# Designing a minibinder against a mycobacterial acyl carrier protein

The target is an acyl carrier protein from Mycobacteriaceae.

Target sequence: MPSSPSTVSTTLLSILRDDLNIDLTRVTPDARLVDDVGLDSVAFAVGMVAIEERLGVALSEEELLTCDTVGELEAAIAAKYRDE

Starting minibinder: MSEEEYNRILSELSEIEREIERAIDSGDEKEADRLLRKLRRFYFRLIKEGAPERVIKIFYYAIRLLEREYREKFNN

Backbone model:
Amino acid sequence: MPSSPSTVSTTLLSILRDDLNIDLTRVTPDARLVDDVGLDSVAFAVGMVAIEERLGVALSEEELLTCDTVGELEAAIAAKYRDE
Amino acid sequence: MSEEEYNRILSELSEIEREIERAIDSGDEKEADRLLRKLRRFYFRLIKEGAPERVIKIFYYAIRLLEREYREKFNN
């Protein structure tokens, strides 16, 4: 199971790369969304809309803002994606 | 909406977001409030003009995140 990228992981990386123009070499599970990746409120907004469109998952702003790293964001999305 | 118009609108959103962030970071509550009101008026104008749902949602989330930053800084 962990030997294959998940739909959530693949989609998140494509959103970061294609919608937000993020260099994926900077994107690791431990990378901090604000301090390392450099997401601002507009980037988060664009990303949230893209996540909802492609995965059918809507994170609340509280859920989003409690995520500090890429890995935490992926896990929060994955938890909601499984429940749908 | 054309790709050029979409990019222009998002560029305007990014510009005002930077201004709001700067006002919040510097502790200028009055200016941050003024800019947030300006952004909300832009949002409602886009709704009135029939902007695509994607654009409306992006503005909605950006406003929510910026208003939270405002409340956390100024306890409002």
């Amino acid at each position: 199971m962990p030997s294959s990228p998940s739909t959530v992981s693949t989609t998140l990386l494509s959103i970061l790369r294609d919608d937000l123009n993020i260099d994926l070499t900077r994107v690791t599970p431990d990378a901090r969304l604000v301090d390392d990746v450099g997401l601002d409120s507009v980037a988060f907004a664009v990303g949230m809309v893209a996540i909802e469109e492609r995965l059918g998952v809507a994170l609340s702003e509280e859920e989003l803002l409690t995520c500090d790293t890429v890995g935490e964001l992926e896990a929060a999305i994955a938890a909601k994606y499984r429940d749908e | 909406m054309s790709e050029e118009e979409y990019n222009r609108i998002l560029s305007e959103l990014s510009e005002i977001e930077r201004e709001i962030e700067r006002a919040i970071d510097s502790g200028d509550e009055k200016e941050a409030d003024r800019l947030l009101r300006k952004l909300r008026r832009f949002y409602f104008r886009l709704i009135k003009e029939g902007a695509p749902e994607r654009v409306i949602k992006i503005f909605y989330y950006a406003i929510r995140l910026l208003e939270r930053e405002y409340r956390e800084k100024f306890n409002n």

Every structure and every outcome below comes from computation on modelled interfaces; none has been measured in an experiment.

## 1. E21R/R64Y/L65I

Q: In the starting design, E21 on binder helix 1 lightly touches the target's S41. On helix 3, R64 forms a salt bridge with the target's E61, and L65 packs against the target's S41 and L65. Does E21R/R64Y/L65I improve binding to the target?

A: No, it is predicted to make binding worse, so the working design stays as it is. The model settles on no reliable placement for the new side chains. One likely factor is that tyrosine lacks the positive charge that R64 offers to E61, though the three mutations can't be separated.

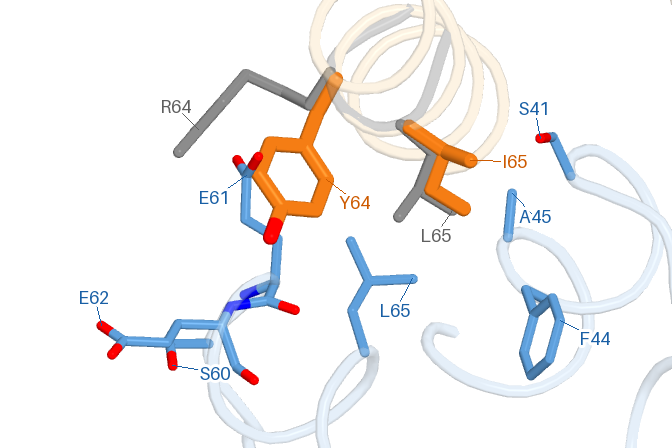
Close-up of L65I and R64Y laid onto the earlier design's pose, with old side chains gray, new ones orange and target residues, including S41, E61 and L65, blue. Each close-up shows one of several predicted models, with close polar atoms joined by dashes; a bond that most other predictions lack is treated as absent in the text.

## 2. L10I/Y61H

Q: L10 on helix 1 has no steady contact with the target. Y61 on helix 3 packs against the target's A45, M48 and V49. Describe the predicted binding consequence of the L10I/Y61H variant.

A: Improvement, and a large one. Both mutations enter the working design. H61 keeps A45 and M48, gives up V49 and gains a hydrogen bond to the target's E61, while I10 just grazes V42. The binder's L65 also picks up contact with E61. Histidine's polarity probably suits a spot that has both greasy and acidic neighbors, but the pair was only tested together.

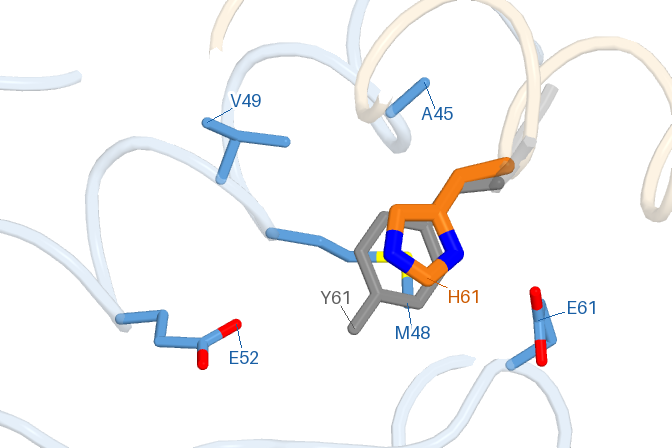
Close-up of Y61H beside the target's A45, M48, V49, E52 and E61.

## 3. Y6F/L65K

Q: Y6 on helix 1 has no steady contact with the target, while L65 on helix 3 packs against the target's S41, E61 and L65. I would like to ask, if you don't mind, whether Y6F/L65K is bad news for the predicted binding of the binder.

A: Yes, it's very bad news: the variant ranks far worse and is dropped. Neither new residue gets a dependable placement. Lysine could in principle meet E61, but its charge is probably a poor replacement for leucine against the target's own L65.

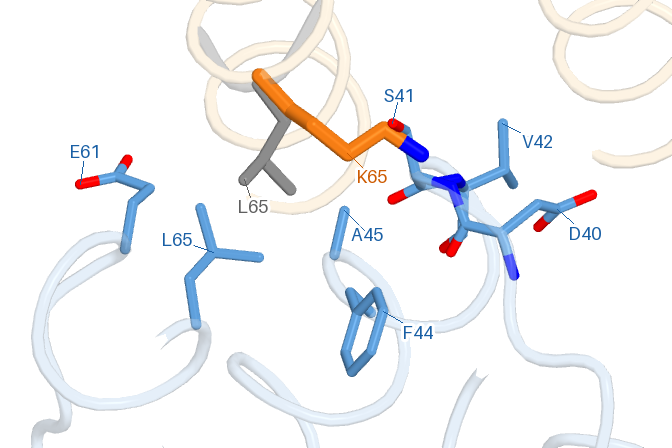
Close-up of L65K laid onto the earlier design's pose, near the target's S41, E61 and L65.

## 4. R68F

Q: R68, toward the end of helix 3, packs against the target's L65. Is R68F expected to increase the affinity of the binder for the target?

A: Yes, an increase is expected, and F68 joins the working design. The contact is still with L65, so what changes is its character. A greasy aromatic ring likely suits leucine better than a charged arginine does, and here the mutation stands alone, so the predicted gain belongs to it.

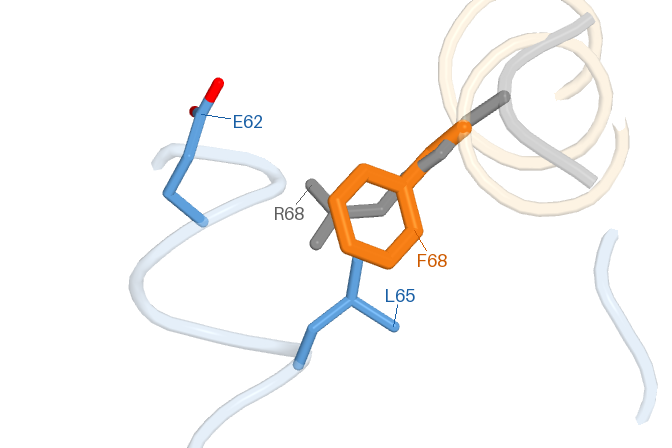
Close-up of R68F beside the target's E62 and L65.

## 5. E17Q/A62V

Q: E17 on helix 1 packs against the target's D40 and V42, with its negative charge close to that of D40. A62 on helix 3 lightly touches the target's S41 and A45. Is E17Q/A62V something I'd regret ordering, binding-wise?

A: Not really; predicted binding is about the same, and the working design is kept. Q17 now packs against S41 and V42, and V62 against V42, but the binder's L66 loses its contact with S41. That loss may offset whatever is gained by removing the like charge near D40.

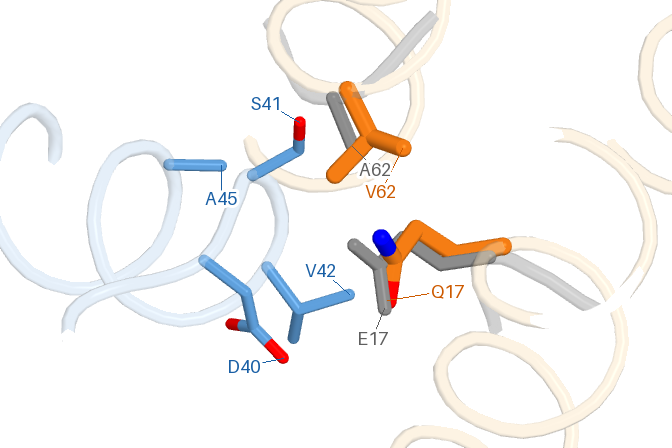
Close-up of E17Q and A62V near the target's D40, S41, V42 and A45.

## 6. K57N/L66H

Q: Both residues sit on helix 3. In the working design K57 lightly touches the target's V49 and E52, and L66 packs against the target's S41. Does K57N/L66H improve binding to the target?

A: No, it is predicted to make binding much worse, and the working design is unchanged. The model can't place either new side chain with confidence. Asparagine has no positive charge to offer E52, which may contribute, but L66H could be just as responsible.

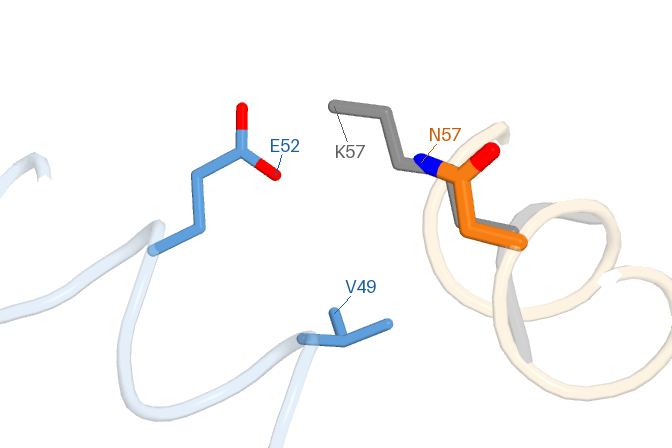
Close-up of K57N laid onto the earlier design's pose, near the target's V49 and E52.

## 7. A62E/F68M/E69K

Q: Three helix 3 residues change at once. A62 lightly touches the target's S41 and A45, F68 packs against the target's L65, and E69 hydrogen-bonds to the target's S41. Describe the predicted binding consequence of the A62E/F68M/E69K variant.

A: Decline, and a steep one; nothing is carried forward. All three new side chains lack a trustworthy position. Methionine is greasy but not aromatic, so it may be a weaker partner for L65, though the blame can't be divided among the three.

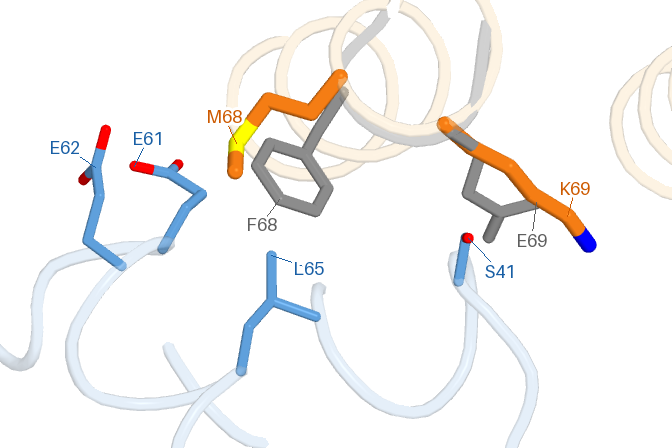
Close-up of F68M and E69K laid onto the earlier design's pose, near the target's S41, E61, E62 and L65.

## 8. S14K

Q: S14 on helix 1 only brushes the target's V42. I would like to ask, if you don't mind, whether S14K is bad news for the predicted binding of the binder.

A: No, it's neither good nor bad, and S14 stays in the working design. K14 does pack more fully against V42, as its longer chain allows. Its charge has no listed partner on the target, which may be why the extra contact earns nothing.

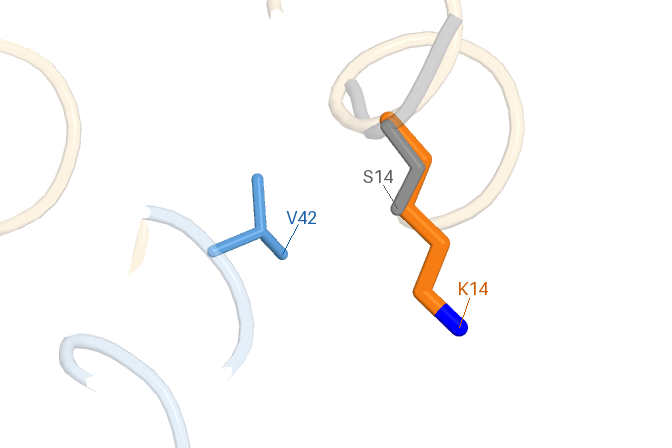
Close-up of S14K beside the target's V42.

## 9. S14K/E17Q/E21D

Q: S14K returns, now with two more helix 1 mutations. S14 brushes the target's V42, E17 packs against D40 and V42 with its charge near D40's, and E21 lightly touches S41. Is S14K/E17Q/E21D expected to increase the affinity of the binder for the target?

A: Yes, an increase is expected, and all three mutations join the working design. K14 packs against V42. Q17 hydrogen-bonds to D40 and to the backbone of S41 and V42, while D21 loses its light contact. A neutral, polar side chain probably sits more easily beside D40 than glutamate does. S14K alone was neutral, so the gain needs something more, but which partner supplies it is not isolated.

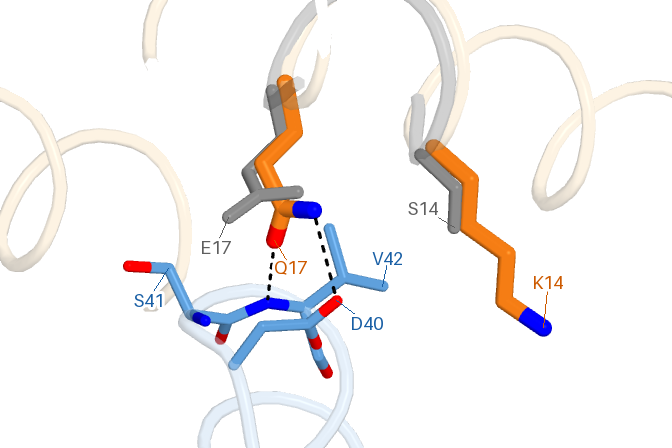
Close-up of E17Q and S14K near the target's D40, S41 and V42.

## 10. F68Y

Q: F68 on helix 3 packs against the target's L65. Is F68Y something I'd regret ordering, binding-wise?

A: Not really; predicted binding is about the same, and the working design keeps F68. Y68 packs against the same leucine. The aromatic ring is preserved, which likely explains why the added hydroxyl matters so little.

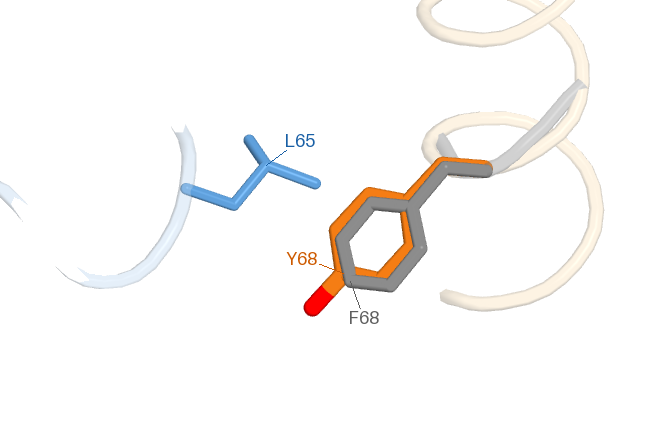
Close-up of F68Y beside the target's L65.

## 11. K14W/Q17V/R64N

Q: On helix 1, K14 packs against the target's V42, and Q17 hydrogen-bonds to D40 and to the backbone of S41 and V42. On helix 3, R64 forms salt bridges with the target's E61 and E62. Does K14W/Q17V/R64N improve binding to the target?

A: No, it is predicted to make binding much worse, and the working design stands. W14 gains a hydrogen bond to D40, but V17 keeps only V42, N64 swaps its salt bridges for a hydrogen bond to E61, and L66 loses S41. The lost polar and charged pairings probably outweigh what tryptophan adds.

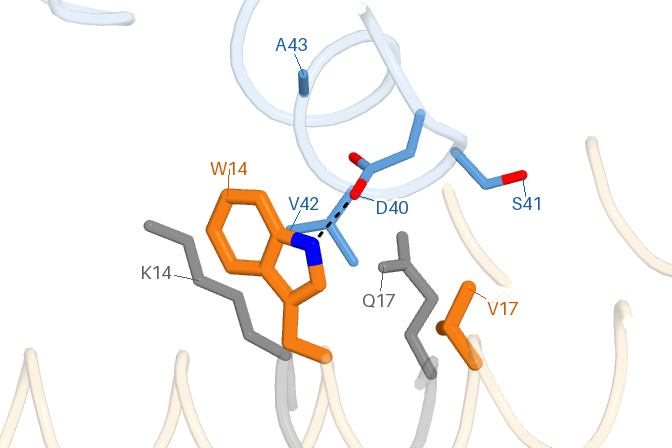
Close-up of Q17V and K14W near the target's D40, S41, V42 and A43.

## 12. Q17I/L65M/E69S

Q: Q17 on helix 1 hydrogen-bonds to the target's D40 and to the backbone of S41 and V42. On helix 3, L65 packs against the target's S41, E61 and L65, and E69 hydrogen-bonds to S41. Describe the predicted binding consequence of the Q17I/L65M/E69S variant.

A: Decline, again a large one, so all three mutations are discarded. None of the new residues is placed reliably. Isoleucine's side chain can't form hydrogen bonds, so losing those of Q17 is one plausible cause among three.

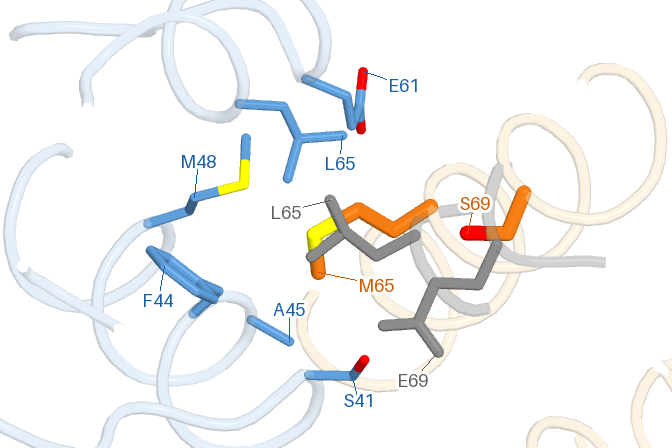
Close-up of L65M and E69S near the target's S41, A45, M48, E61 and L65.

## 13. R54K/Y60D/L66S

Q: All three residues are on helix 3. R54 packs against the target's V49 and forms a salt bridge with the target's E53, Y60 lightly touches E61, and L66 packs against S41. I would like to ask, if you don't mind, whether R54K/Y60D/L66S is bad news for the predicted binding of the binder.

A: Yes, it's very bad news, and the working design is retained. K54 touches V49 and E53 only lightly, while D60 and S66 hold no steady contact. H61 gains a hydrogen bond to E52 and F68 reaches E62, yet Q17 loses its hydrogen bonds to the backbone of S41 and V42. Serine is probably too small to replace leucine at 66, but the three effects are mixed.

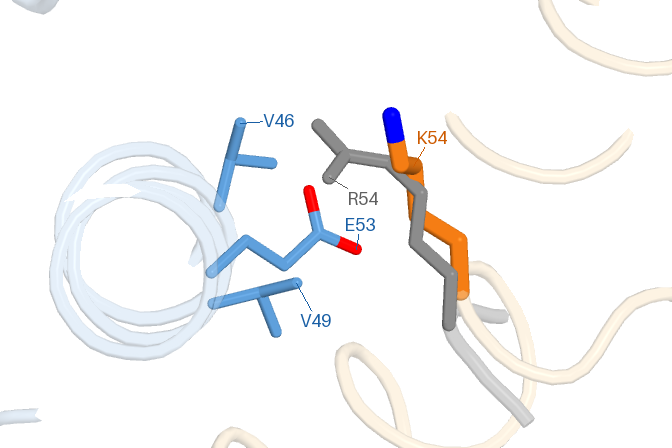
Close-up of R54K near the target's V46, V49 and E53.

## 14. R54K/R64E/F68L

Q: R54K returns with different company on helix 3. R54 packs against the target's V49 and pairs with E53, R64 forms salt bridges with E61 and E62, and F68 packs against the target's L65. Is R54K/R64E/F68L expected to increase the affinity of the binder for the target?

A: No; no real change is expected, and the working design keeps its original residues. K54 touches V49 and E53 lightly, E64 places its negative charge close to E61's, and L68 only grazes E61 and L65. These contacts look weaker, so they don't explain why the prediction holds steady.

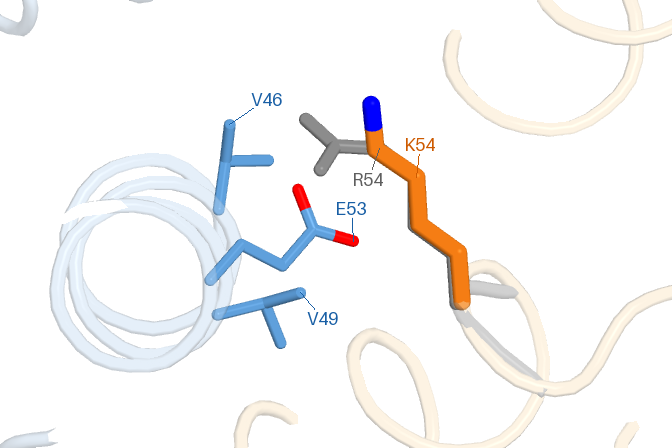
Close-up of R54K with the target's V46, V49 and E53, from the variant that also carries R64E and F68L.

## 15. L13T/I58L/H61N

Q: L13 on helix 1 packs against the target's V42. On helix 3, I58 packs against V46 and V49, and H61 packs against A45 and M48 and hydrogen-bonds to E61. Is L13T/I58L/H61N something I'd regret ordering, binding-wise?

A: Probably; predicted binding gets much worse, and the working design doesn't change. No new side chain has a confident position. Threonine is smaller and more polar than leucine, so it may serve V42 poorly, but any of the three could be at fault.

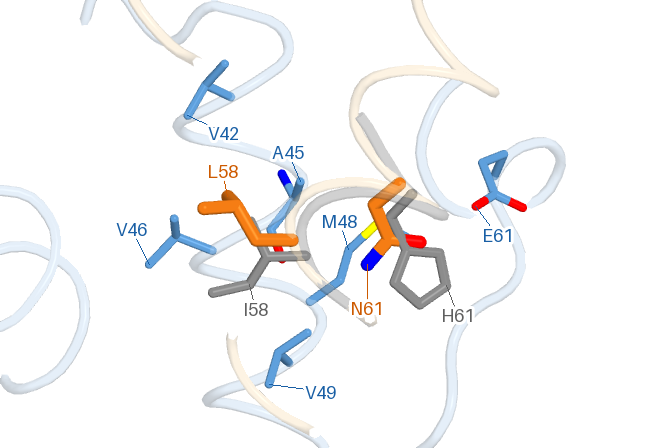
Close-up of H61N and I58L laid onto the earlier design's pose, near the target's A45, V46, M48, V49 and E61.

## 16. L13D/L66R/F68N

Q: L13 on helix 1 packs against the target's V42. On helix 3, L66 packs against S41 and F68 against the target's L65. Does L13D/L66R/F68N improve binding to the target?

A: No, it is predicted to make binding much worse, and none of it is kept. The model finds no dependable placement for the new residues. Three greasy side chains become charged or polar at once, which likely strips away hydrophobic contact, although no single mutation can be blamed.

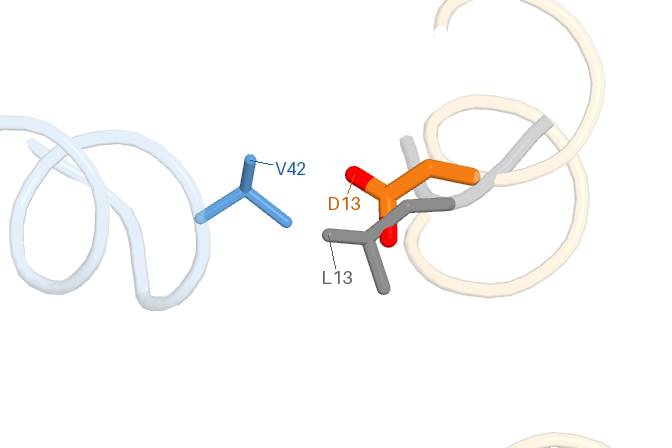
Close-up of L13D laid onto the earlier design's pose, beside the target's V42.

## 17. R64E/L65G/F68V

Q: On helix 3, R64 forms salt bridges with the target's E61 and E62, L65 packs against S41, E61 and the target's L65, and F68 packs against that same target leucine. Describe the predicted binding consequence of the R64E/L65G/F68V variant.

A: Decline, and a large one; the working design stays put. E64 and G65 make only light contacts, V68 makes no steady one, and H61 loses its hydrogen bond to E61. R64E was tolerated in an earlier combination, so suspicion leans toward the other two: glycine has no side chain with which to replace leucine's packing.

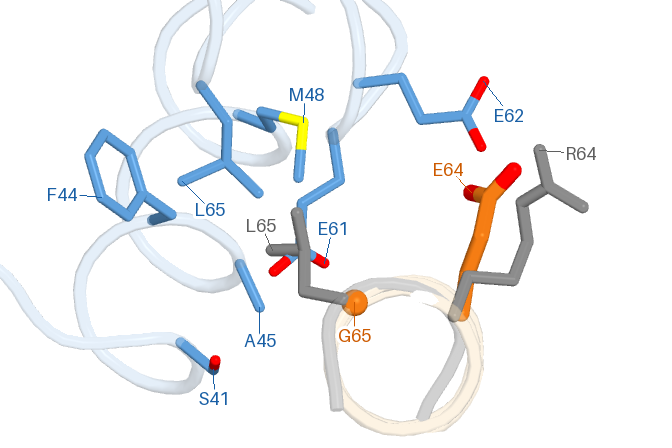
Close-up of L65G and R64E near the target's S41, A45, E61, E62 and L65.

## 18. R54L/I58V/F68W

Q: On helix 3, R54 packs against the target's V49 and forms a salt bridge with E53, I58 packs against V46 and V49, and F68 packs against the target's L65. I would like to ask, if you don't mind, whether R54L/I58V/F68W is bad news for the predicted binding of the binder.

A: Yes, it's bad news, and the working design is unchanged. V58 and W68 keep their predecessors' contacts, and L54 packs against V49 and E53. What disappears is the salt bridge, since leucine carries no charge, and that is a likely though unproven cause.

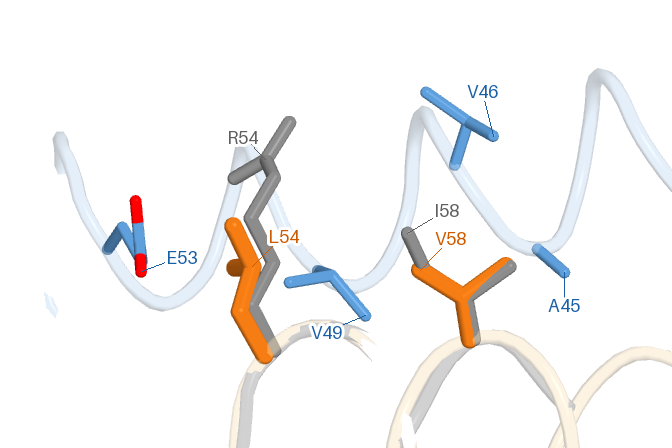
Close-up of I58V and R54L near the target's A45, V46, V49 and E53.

## 19. R37D/R45Q/Y60R

Q: R37 and R45 lie on helix 2 and have no steady contact with the target. Y60 on helix 3 lightly touches the target's E61. Is R37D/R45Q/Y60R expected to increase the affinity of the binder for the target?

A: Yes, an increase is expected, and all three mutations enter the working design. Yet none of the new residues holds a steady contact with the target, so the contacts don't explain the gain, and no one mutation can claim it.

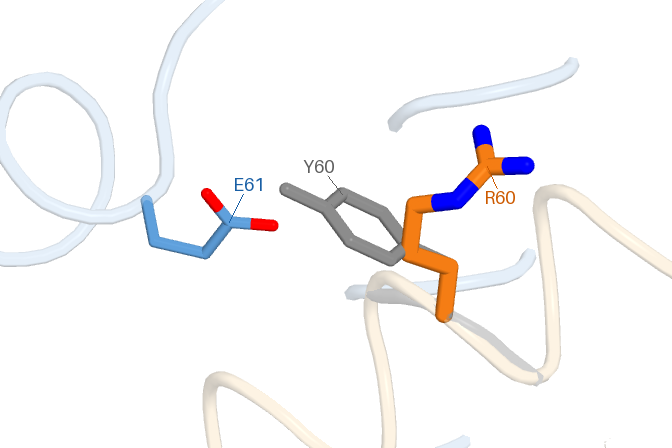
Close-up of Y60R beside the target's E61.

## The best design

The best design overall is this last working design, predicted to bind far better than the start. It carries L10I, S14K, E17Q, E21D, R37D, R45Q, Y60R, Y61H and R68F.

Best design: MSEEEYNRIISELKEIQREIDRAIDSGDEKEADRLLDKLRRFYFQLIKEGAPERVIKIFRHAIRLLEFEYREKFNN

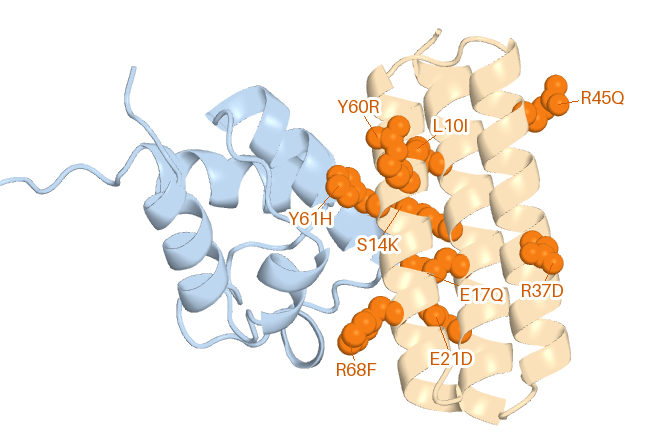
The whole complex, with the target pale blue, the binder pale orange and the side chains that differ from the start shown as orange spheres.

## What this target wants from a binder

The predictions favor a binder that lays helices 1 and 3 over a greasy patch with an acidic rim.

On helix 1, they favor leucine at 13 against the target's V42; threonine and aspartate there appear only in variants that fall far behind. Position 17, next to D40, seems to want a neutral side chain that can hydrogen-bond. Glutamine fits, while valine and isoleucine both occur in poor combinations. Lysine at 14 is acceptable, but does nothing measurable in the predictions by itself.

On helix 3, isoleucine at 58 covers V46 and V49, and histidine at 61 joins A45 and M48 to E61. Leucines at 65 and 66 look worth keeping, since every variant that replaces either one loses. Position 68 has the clearest evidence: phenylalanine beats arginine on its own against the target's L65, and tyrosine matches it. Leucine there passes in one neutral combination, and tryptophan sits in a losing one, so size may matter too.

For the acidic rim, the predictions favor positive charge at 54 and 57, facing E53 and E52. Lysine at 54 gives mixed results, and leucine there coincides with a loss. Arginine at 64 suits E61, but glutamate is tolerated once, so that preference is softer. Glutamate at 69, bonded to S41, is best left alone, as both replacements sit in losing variants.

What to avoid, then, is charge or small polar groups on the greasy patch, and negative charge crowded against D40. Most of these lessons come from mutations made together, so they are leads to test one at a time. The helix 2 changes are a reminder that a predicted gain can arrive without any contact to account for it.